Biochemist: The target is a lipocalin family protein from Tenuifilum: MKTAAIKYLMLTVFLFSLSCSEDITTLAEIKEKLIGEWEWVQSEGGLSGTEVLTPETTGIYRYIKFNEKDTVLVWENNENVQTTSYCLQREESILKNRESIILTINYKYFNNNDTIILPMRYIIVKIGRTLILEEDVYDGYKHWYTRL

The starting minibinder is: MSEEKREKRRRYPRLARQLRKAFEQLRSVKRAEAKSGSGSESAAELVAELEELIDEMAKDLQALQAQ

Predicted structure:
Amino acid sequence: MKTAAIKYLMLTVFLFSLSCSEDITTLAEIKEKLIGEWEWVQSEGGLSGTEVLTPETTGIYRYIKFNEKDTVLVWENNENVQTTSYCLQREESILKNRESIILTINYKYFNNNDTIILPMRYIIVKIGRTLILEEDVYDGYKHWYTRL
Amino acid sequence: MSEEKREKRRRYPRLARQLRKAFEQLRSVKRAEAKSGSGSESAAELVAELEELIDEMAKDLQALQAQ
Repeated sequence: MKTAAIKYLMLTVFLFSLSCSEDITTLAEIKEKLIGEWEWVQSEGGLSGTEVLTPETTGIYRYIKFNEKDTVLVWENNENVQTTSYCLQREESILKNRESIILTINYKYFNNNDTIILPMRYIIVKIGRTLILEEDVYDGYKHWYTRL
Repeated sequence: MSEEKREKRRRYPRLARQLRKAFEQLRSVKRAEAKSGSGSESAAELVAELEELIDEMAKDLQALQAQ
């Protein structure tokens, strides 16, 4: 193998390995923490940035379950309203214009006998006893959940 | 990433969120109507308006994805 070819291969492998290894390890840790059930506490934001939505003000009791098979389930008032896929990626956020951990939920809706998939991107702001998801869109909402 | 692709990245999530919200509003209206059993004309009008809005936004979203 020629010396120049070895340099290019080693550089390519190094860059690829650094990015993949670091991202995969971090995403795996985040996914492990995300798996489980979460109760919706409140949402804050909207056009004014000051709207506060709670179960009391909306009449909506929501919980979300993430499983290890990349499936997310959402219940509202004892009705399963979503059973769909999710993924985690290390991507540039639209809202913050910097690399972030992006949770995408592929919301599923039915319209005129068609299925419509509406992906929603969330920035994971915090994940522990509290999960904070910020919609990766201008004038969106930030959502607080507590681990069940 | 091109300027056009970056702009699409910004518009698509916003439109998708609005469409999701419209679907959720429609579900909420239908749930309230079923609970009350009233079937009021104002509820029927709201359902029709939401269905039309959803159709329009779904077409916009599809057009955005095509180009």

Structural biologist: Every structure and binding effect discussed here is predicted by computation, not measured.

Biochemist: What does the binder replacement D55N do?

Structural biologist: D55, on binder helix 2, hydrogen-bonds to target N111. The mutant ranks about the same, so the starting design remains the template, the best design so far. Asparagine keeps the bond, which suggests that it needs no charge.

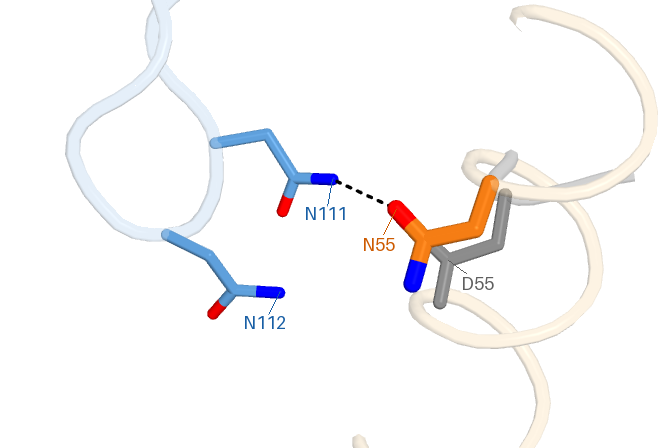
D55N near target N111 and N112, with the old side chain gray, the new one orange and target residues blue. Dashes in these pictures mark polar contacts in a single prediction; the text counts only contacts that most of the models share.

Biochemist: What about R6V/A58P?

Structural biologist: Neither R6 on helix 1 nor A58 on helix 2 has a lasting contact with the target. The ranking hardly moves, and the pair is not kept. V6 stays clear and P58 grazes target I116, while binder E24 and I54 gain contacts with target Y109 and N111, respectively.

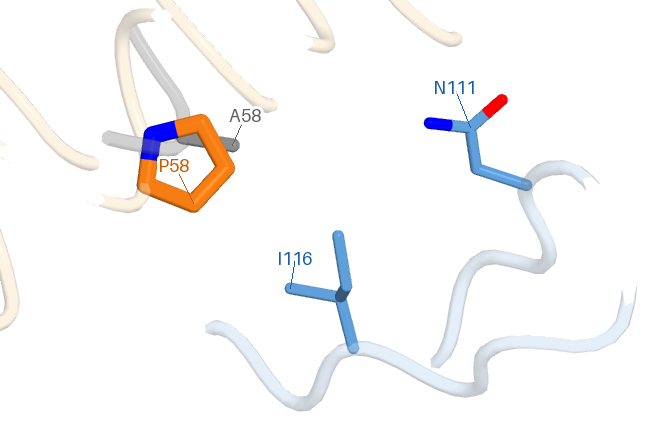
A58P near target N111 and I116.

Biochemist: And A58G?

Structural biologist: It changes the same noncontacting alanine. This mutant ranks worse and has no reliable binding pose. Glycine may loosen helix 2, but proline, also poor in helices, is tolerated, so the cause is uncertain.

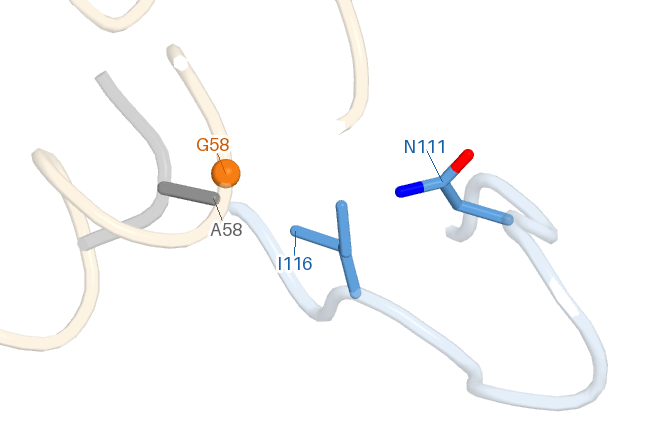
A58G near target N111 and I116.

Biochemist: How does R9L/F23L fare?

Structural biologist: Both sit on helix 1. R9 hydrogen-bonds to the backbone of target E92 and rests against I94, while F23 nestles among target Y109, N111, I116 and L118. The pair ranks worse, with no dependable placement on the target. Leucine may fill that largely hydrophobic patch less well than a ring, though the replacements cannot be separated.

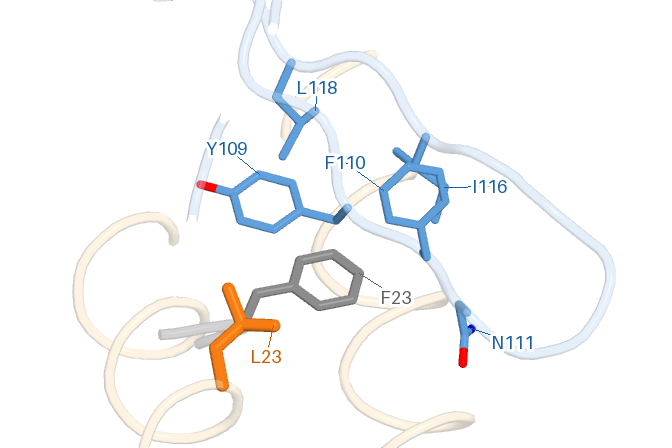
F23L near target Y109, N111, I116 and L118.

Biochemist: What if the pair is R9L/R27K?

Structural biologist: Besides R9 and its contacts, this alters R27 on helix 1, which forms a salt bridge with target E76 and lies against V81. It too ranks worse, and the pose is uncertain. R9L is common to both pairs, making it a suspect, but it is never tested alone.

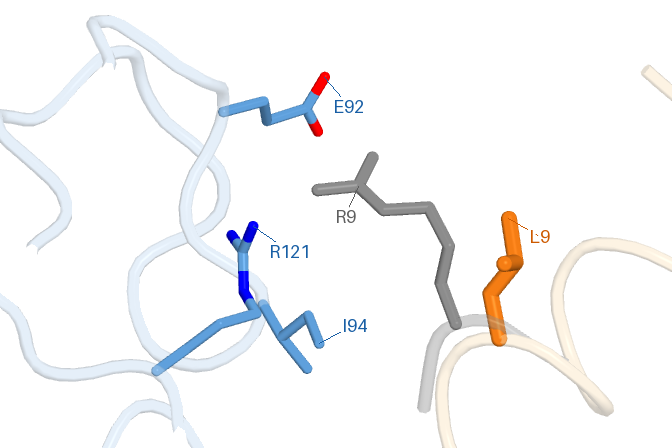
R9L near target E92, I94 and R121, with the mutant overlaid on the template's pose.

Biochemist: And F23L/I54K?

Structural biologist: F23 occupies the patch around target Y109 and L118, and I54 on helix 2 just brushes N111. The mutant ranks worse, again without a trustworthy pose. That adds to the suspicion that the ring matters, although lysine at 54 could also disturb the binder's own packing.

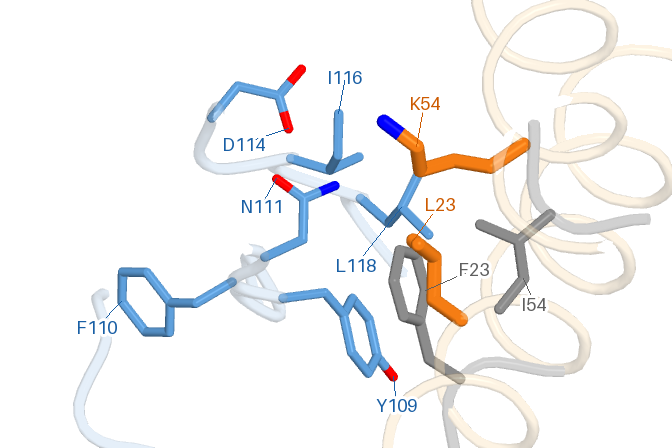
F23L/I54K near target Y109, N111, D114, I116 and L118.

Biochemist: What happens with R9F/Y12R?

Structural biologist: R9 touches target E92 and I94, and Y12, a helical turn along, skims P119. The ranking is essentially unchanged, and the template stays. F9 keeps the I94 contact without the hydrogen bond, and R12 finds no stable partner. Arginine therefore seems dispensable at 9, at least in this pairing.

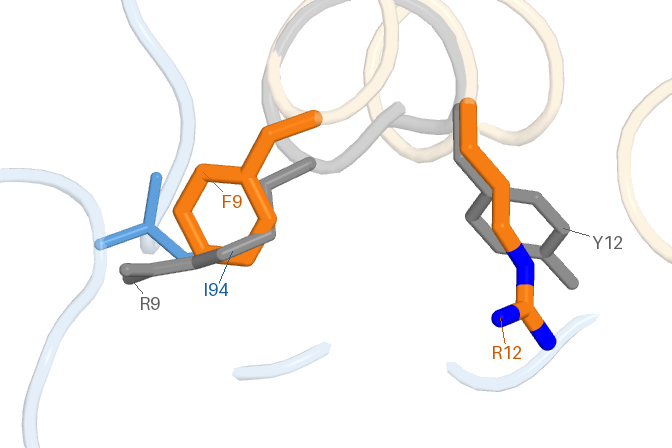
R9F/Y12R near target I94, with the template overlaid on the mutant's pose.

Biochemist: What does R17I do?

Structural biologist: R17 on helix 1 makes a salt bridge with target E135. The mutant ranks level with the template and is set aside. Isoleucine leans on target M120 and V137, and binder R14 gains a salt bridge with target D139. These contacts plausibly offset the lost one.

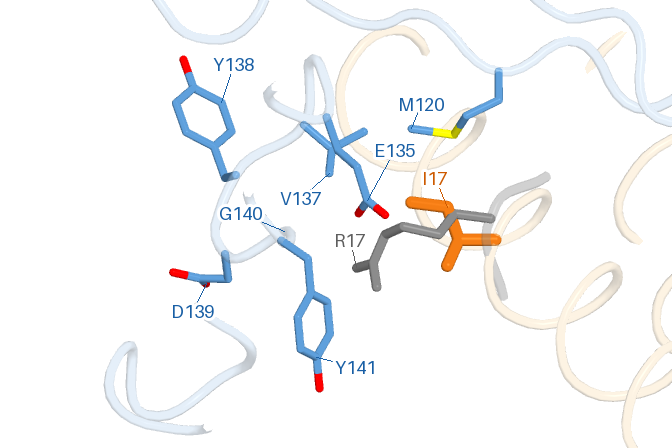
R17I near target M120, E135, V137 and D139.

Biochemist: And R20K?

Structural biologist: R20, midway along helix 1, lies against target Y107 and Y109 and forms a salt bridge with E135. The mutant ranks far better and becomes the template. Lysine gives up the bridge, keeps both tyrosines and adds M120, while binder E24 settles against target Y109. Fitting this aromatic and nonpolar surface probably matters more than pairing charges.

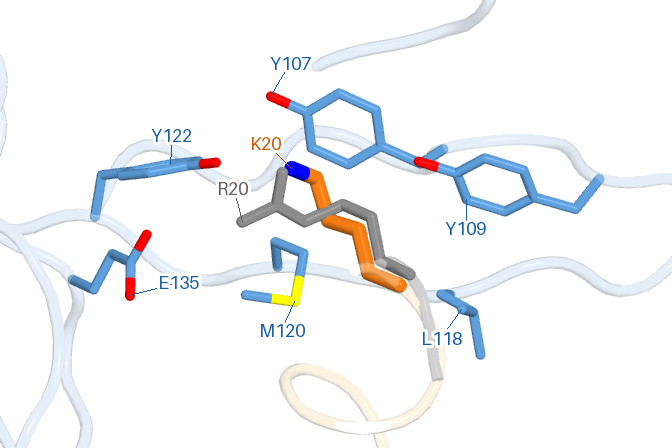
R20K near target Y107, Y109, M120 and E135.

Biochemist: How about P13H/S28R?

Structural biologist: On helix 1, P13 contacts target V137, and S28 has no regular partner. Together they rank better, and both are carried forward. H13 sits against target I94 and R121. R28 reaches I60 and forms a salt bridge with E76, despite the nearby positive charge of target R62. Binder R6 also pairs with target E92, and binder R17 shifts its packing from M120 to E135. The wider interface may help, as may removing a helical proline, but neither replacement is isolated.

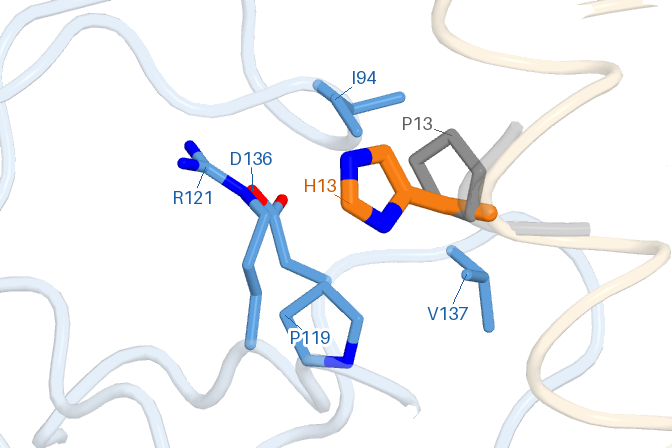
P13H near target I94, P119, R121 and V137.

Biochemist: What comes of Y12M/R28H?

Structural biologist: In this template, Y12 rests on target P119, and R28 engages I60 and E76. The mutant ranks far worse. Neither new side chain holds a contact, and gains elsewhere, including a salt bridge from binder R9 to target E91, do not compensate. Histidine is shorter and mostly uncharged, so it probably cannot stand in for R28, though losing the tyrosine may also contribute.

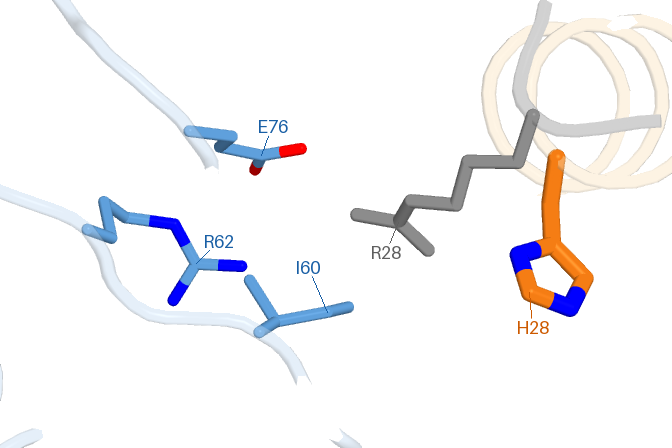
R28H near target I60, R62 and E76.

Biochemist: And R10Y?

Structural biologist: R10, early in helix 1, lies against target I94 and Y138. The replacement ranks worse. Tyrosine keeps both and adds V137, and other contacts appear near the binder's N terminus, but binder H13 loses target I94. The ring may crowd its neighbor, although the contacts give no clear explanation.

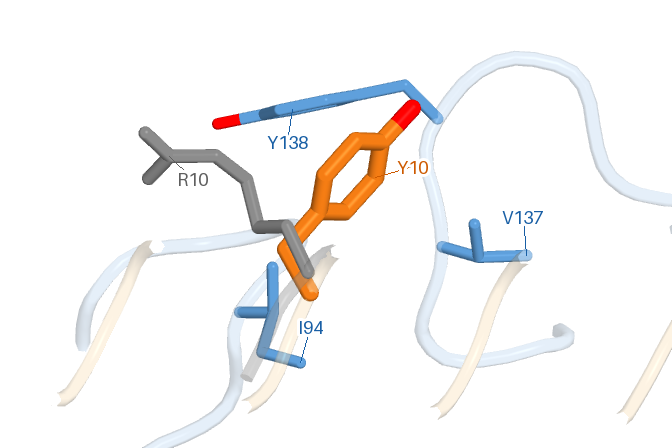
R10Y near target I94, V137 and Y138.

Biochemist: What does R31L/L61Y give?

Structural biologist: R31, late in helix 1, lies against target E79 and forms a salt bridge with it, while L61 on helix 2 grazes L118. The ranking is much the same, so neither is kept. L31 only brushes E79, whereas Y61 covers target I116 and L118 and hydrogen-bonds to the I117 backbone. A gain may cancel a loss, or both may matter little.

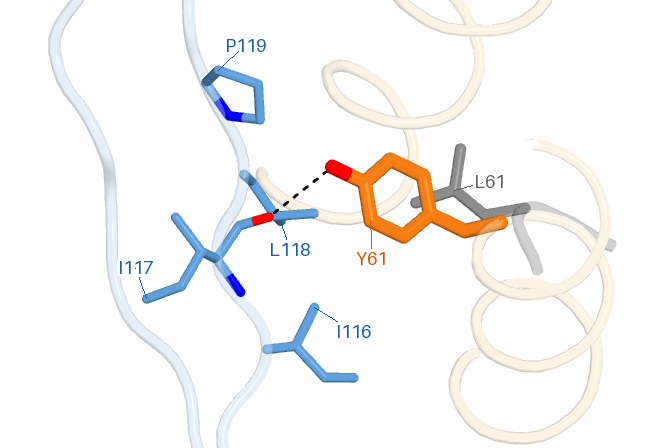
L61Y near target I116, I117 and L118.

Biochemist: What about D55H?

Structural biologist: D55 still hydrogen-bonds to target N111. This mutant ranks alongside the template, which stays. Histidine loses the bond and merely skims target N112, so that bond appears to contribute little.

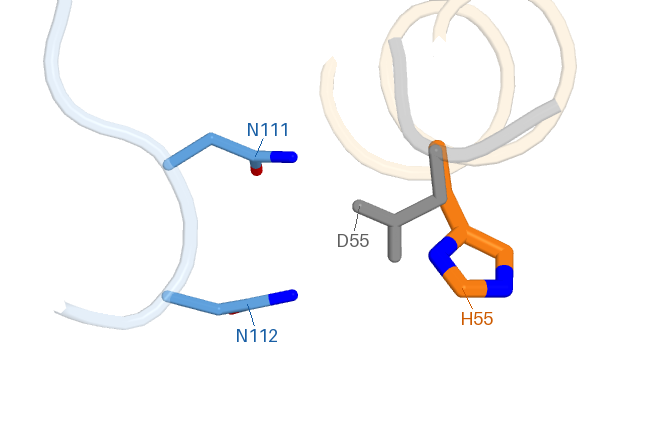
D55H near target N111 and N112.

Biochemist: And R31K?

Structural biologist: R31 has both packing and a salt bridge with target E79. The ranking shows no real change, and arginine stays. Lysine preserves the bridge without the packing. Given that leucine is also tolerated alongside L61Y, this position seems permissive.

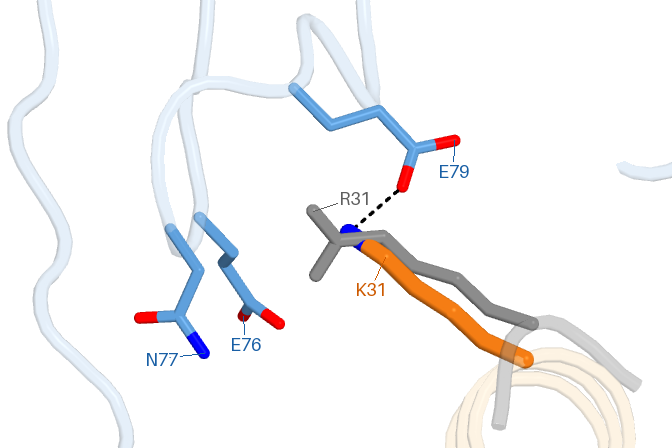
R31K near target E76, N77 and E79.

Biochemist: How does R6Q fare?

Structural biologist: R6 now forms a salt bridge with target E92. The mutant ranks about equal and is not adopted. Glutamine makes no persistent contact, but binder R9 picks up target E91, perhaps substituting one peripheral charge pair for another.

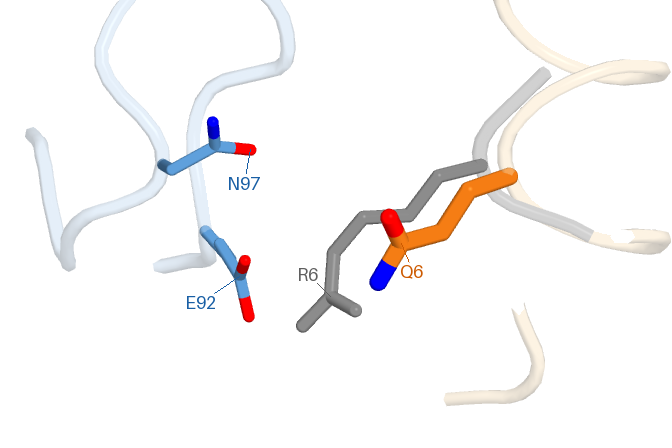
R6Q near target E92 and N97.

Biochemist: What happens with R27N?

Structural biologist: R27 touches target V81 and pairs with E76. The ranking holds steady, leaving the template as it is. Asparagine only grazes target Y109, while binder R31 gains a salt bridge with E76. Neighboring arginines can apparently cover this acidic spot.

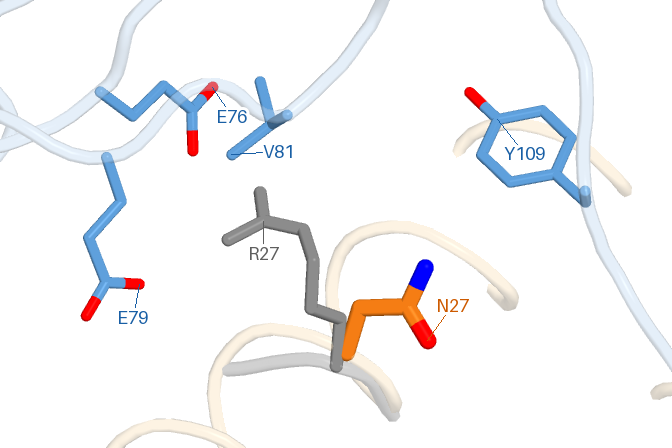
R27N near target E76, E79, V81 and Y109.

Biochemist: And R14A/K20Y?

Structural biologist: R14 on helix 1 lightly touches target V137, and K20 lies against Y107, Y109 and M120. The mutant ranks better and becomes the template. A14 and Y20 keep those same partners, while binder R17 regains target M120 and binder R31 hydrogen-bonds to the backbone of target E76. A ring plausibly suits the tyrosines and methionine, but helix-favoring alanine could share the credit.

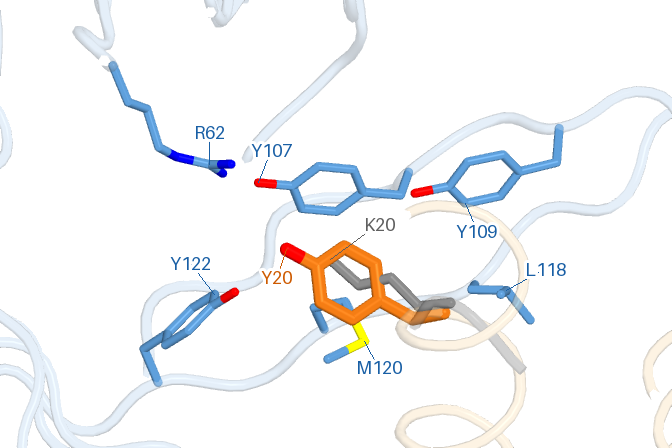
K20Y near target Y107, Y109, L118 and M120.

Biochemist: Which design is best overall?

Structural biologist: That mutant, which carries P13H/R14A/R20Y/S28R relative to the start. It ranks far better than the starting design, and its predicted interface is confident. Its sequence is: MSEEKREKRRRYHALARQLYKAFEQLRRVKRAEAKSGSGSESAAELVAELEELIDEMAKDLQALQAQ

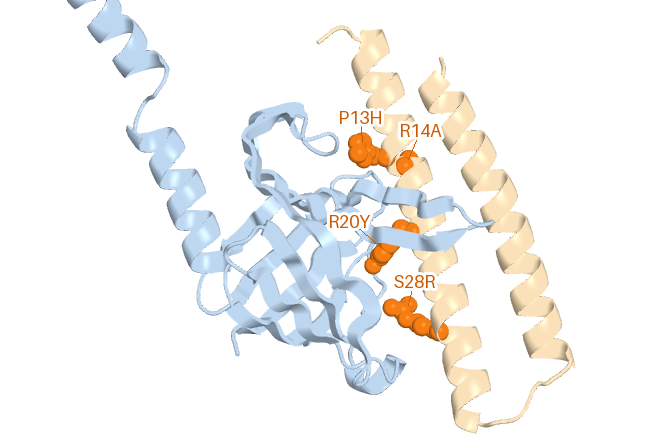
The final complex, with the target pale blue, the binder pale orange and side chains that differ from the start as orange spheres.

Biochemist: So what does this target want from a binder?

Structural biologist: The predictions favor one helix with a nonpolar center and charged flanks. Binder L19, Y20 and F23 cover the target surface formed by Y107, Y109, I116, L118 and M120, and E24 hydrogen-bonds to Y109. Position 20 appears to want close packing, from lysine or tyrosine, more than a salt bridge. Position 23 seems best left aromatic.

On one flank, the favored design has binder R10 and H13 against target I94, Y12 on P119, and R17 at E135 and M120, where isoleucine also serves. On the other, binder R27, R28 and R31 face the acidic E76 and E79, and a long positive side chain at 28 looks the most valuable. Positions 6, 27, 31 and 55 each tolerate losing a polar contact.

The predictions argue against returning to arginine at 20, and against tyrosine at 10 or glycine at 58. They also disfavor Y12M/R28H and the pairs containing R9L or F23L, although the blame within each pair remains unresolved.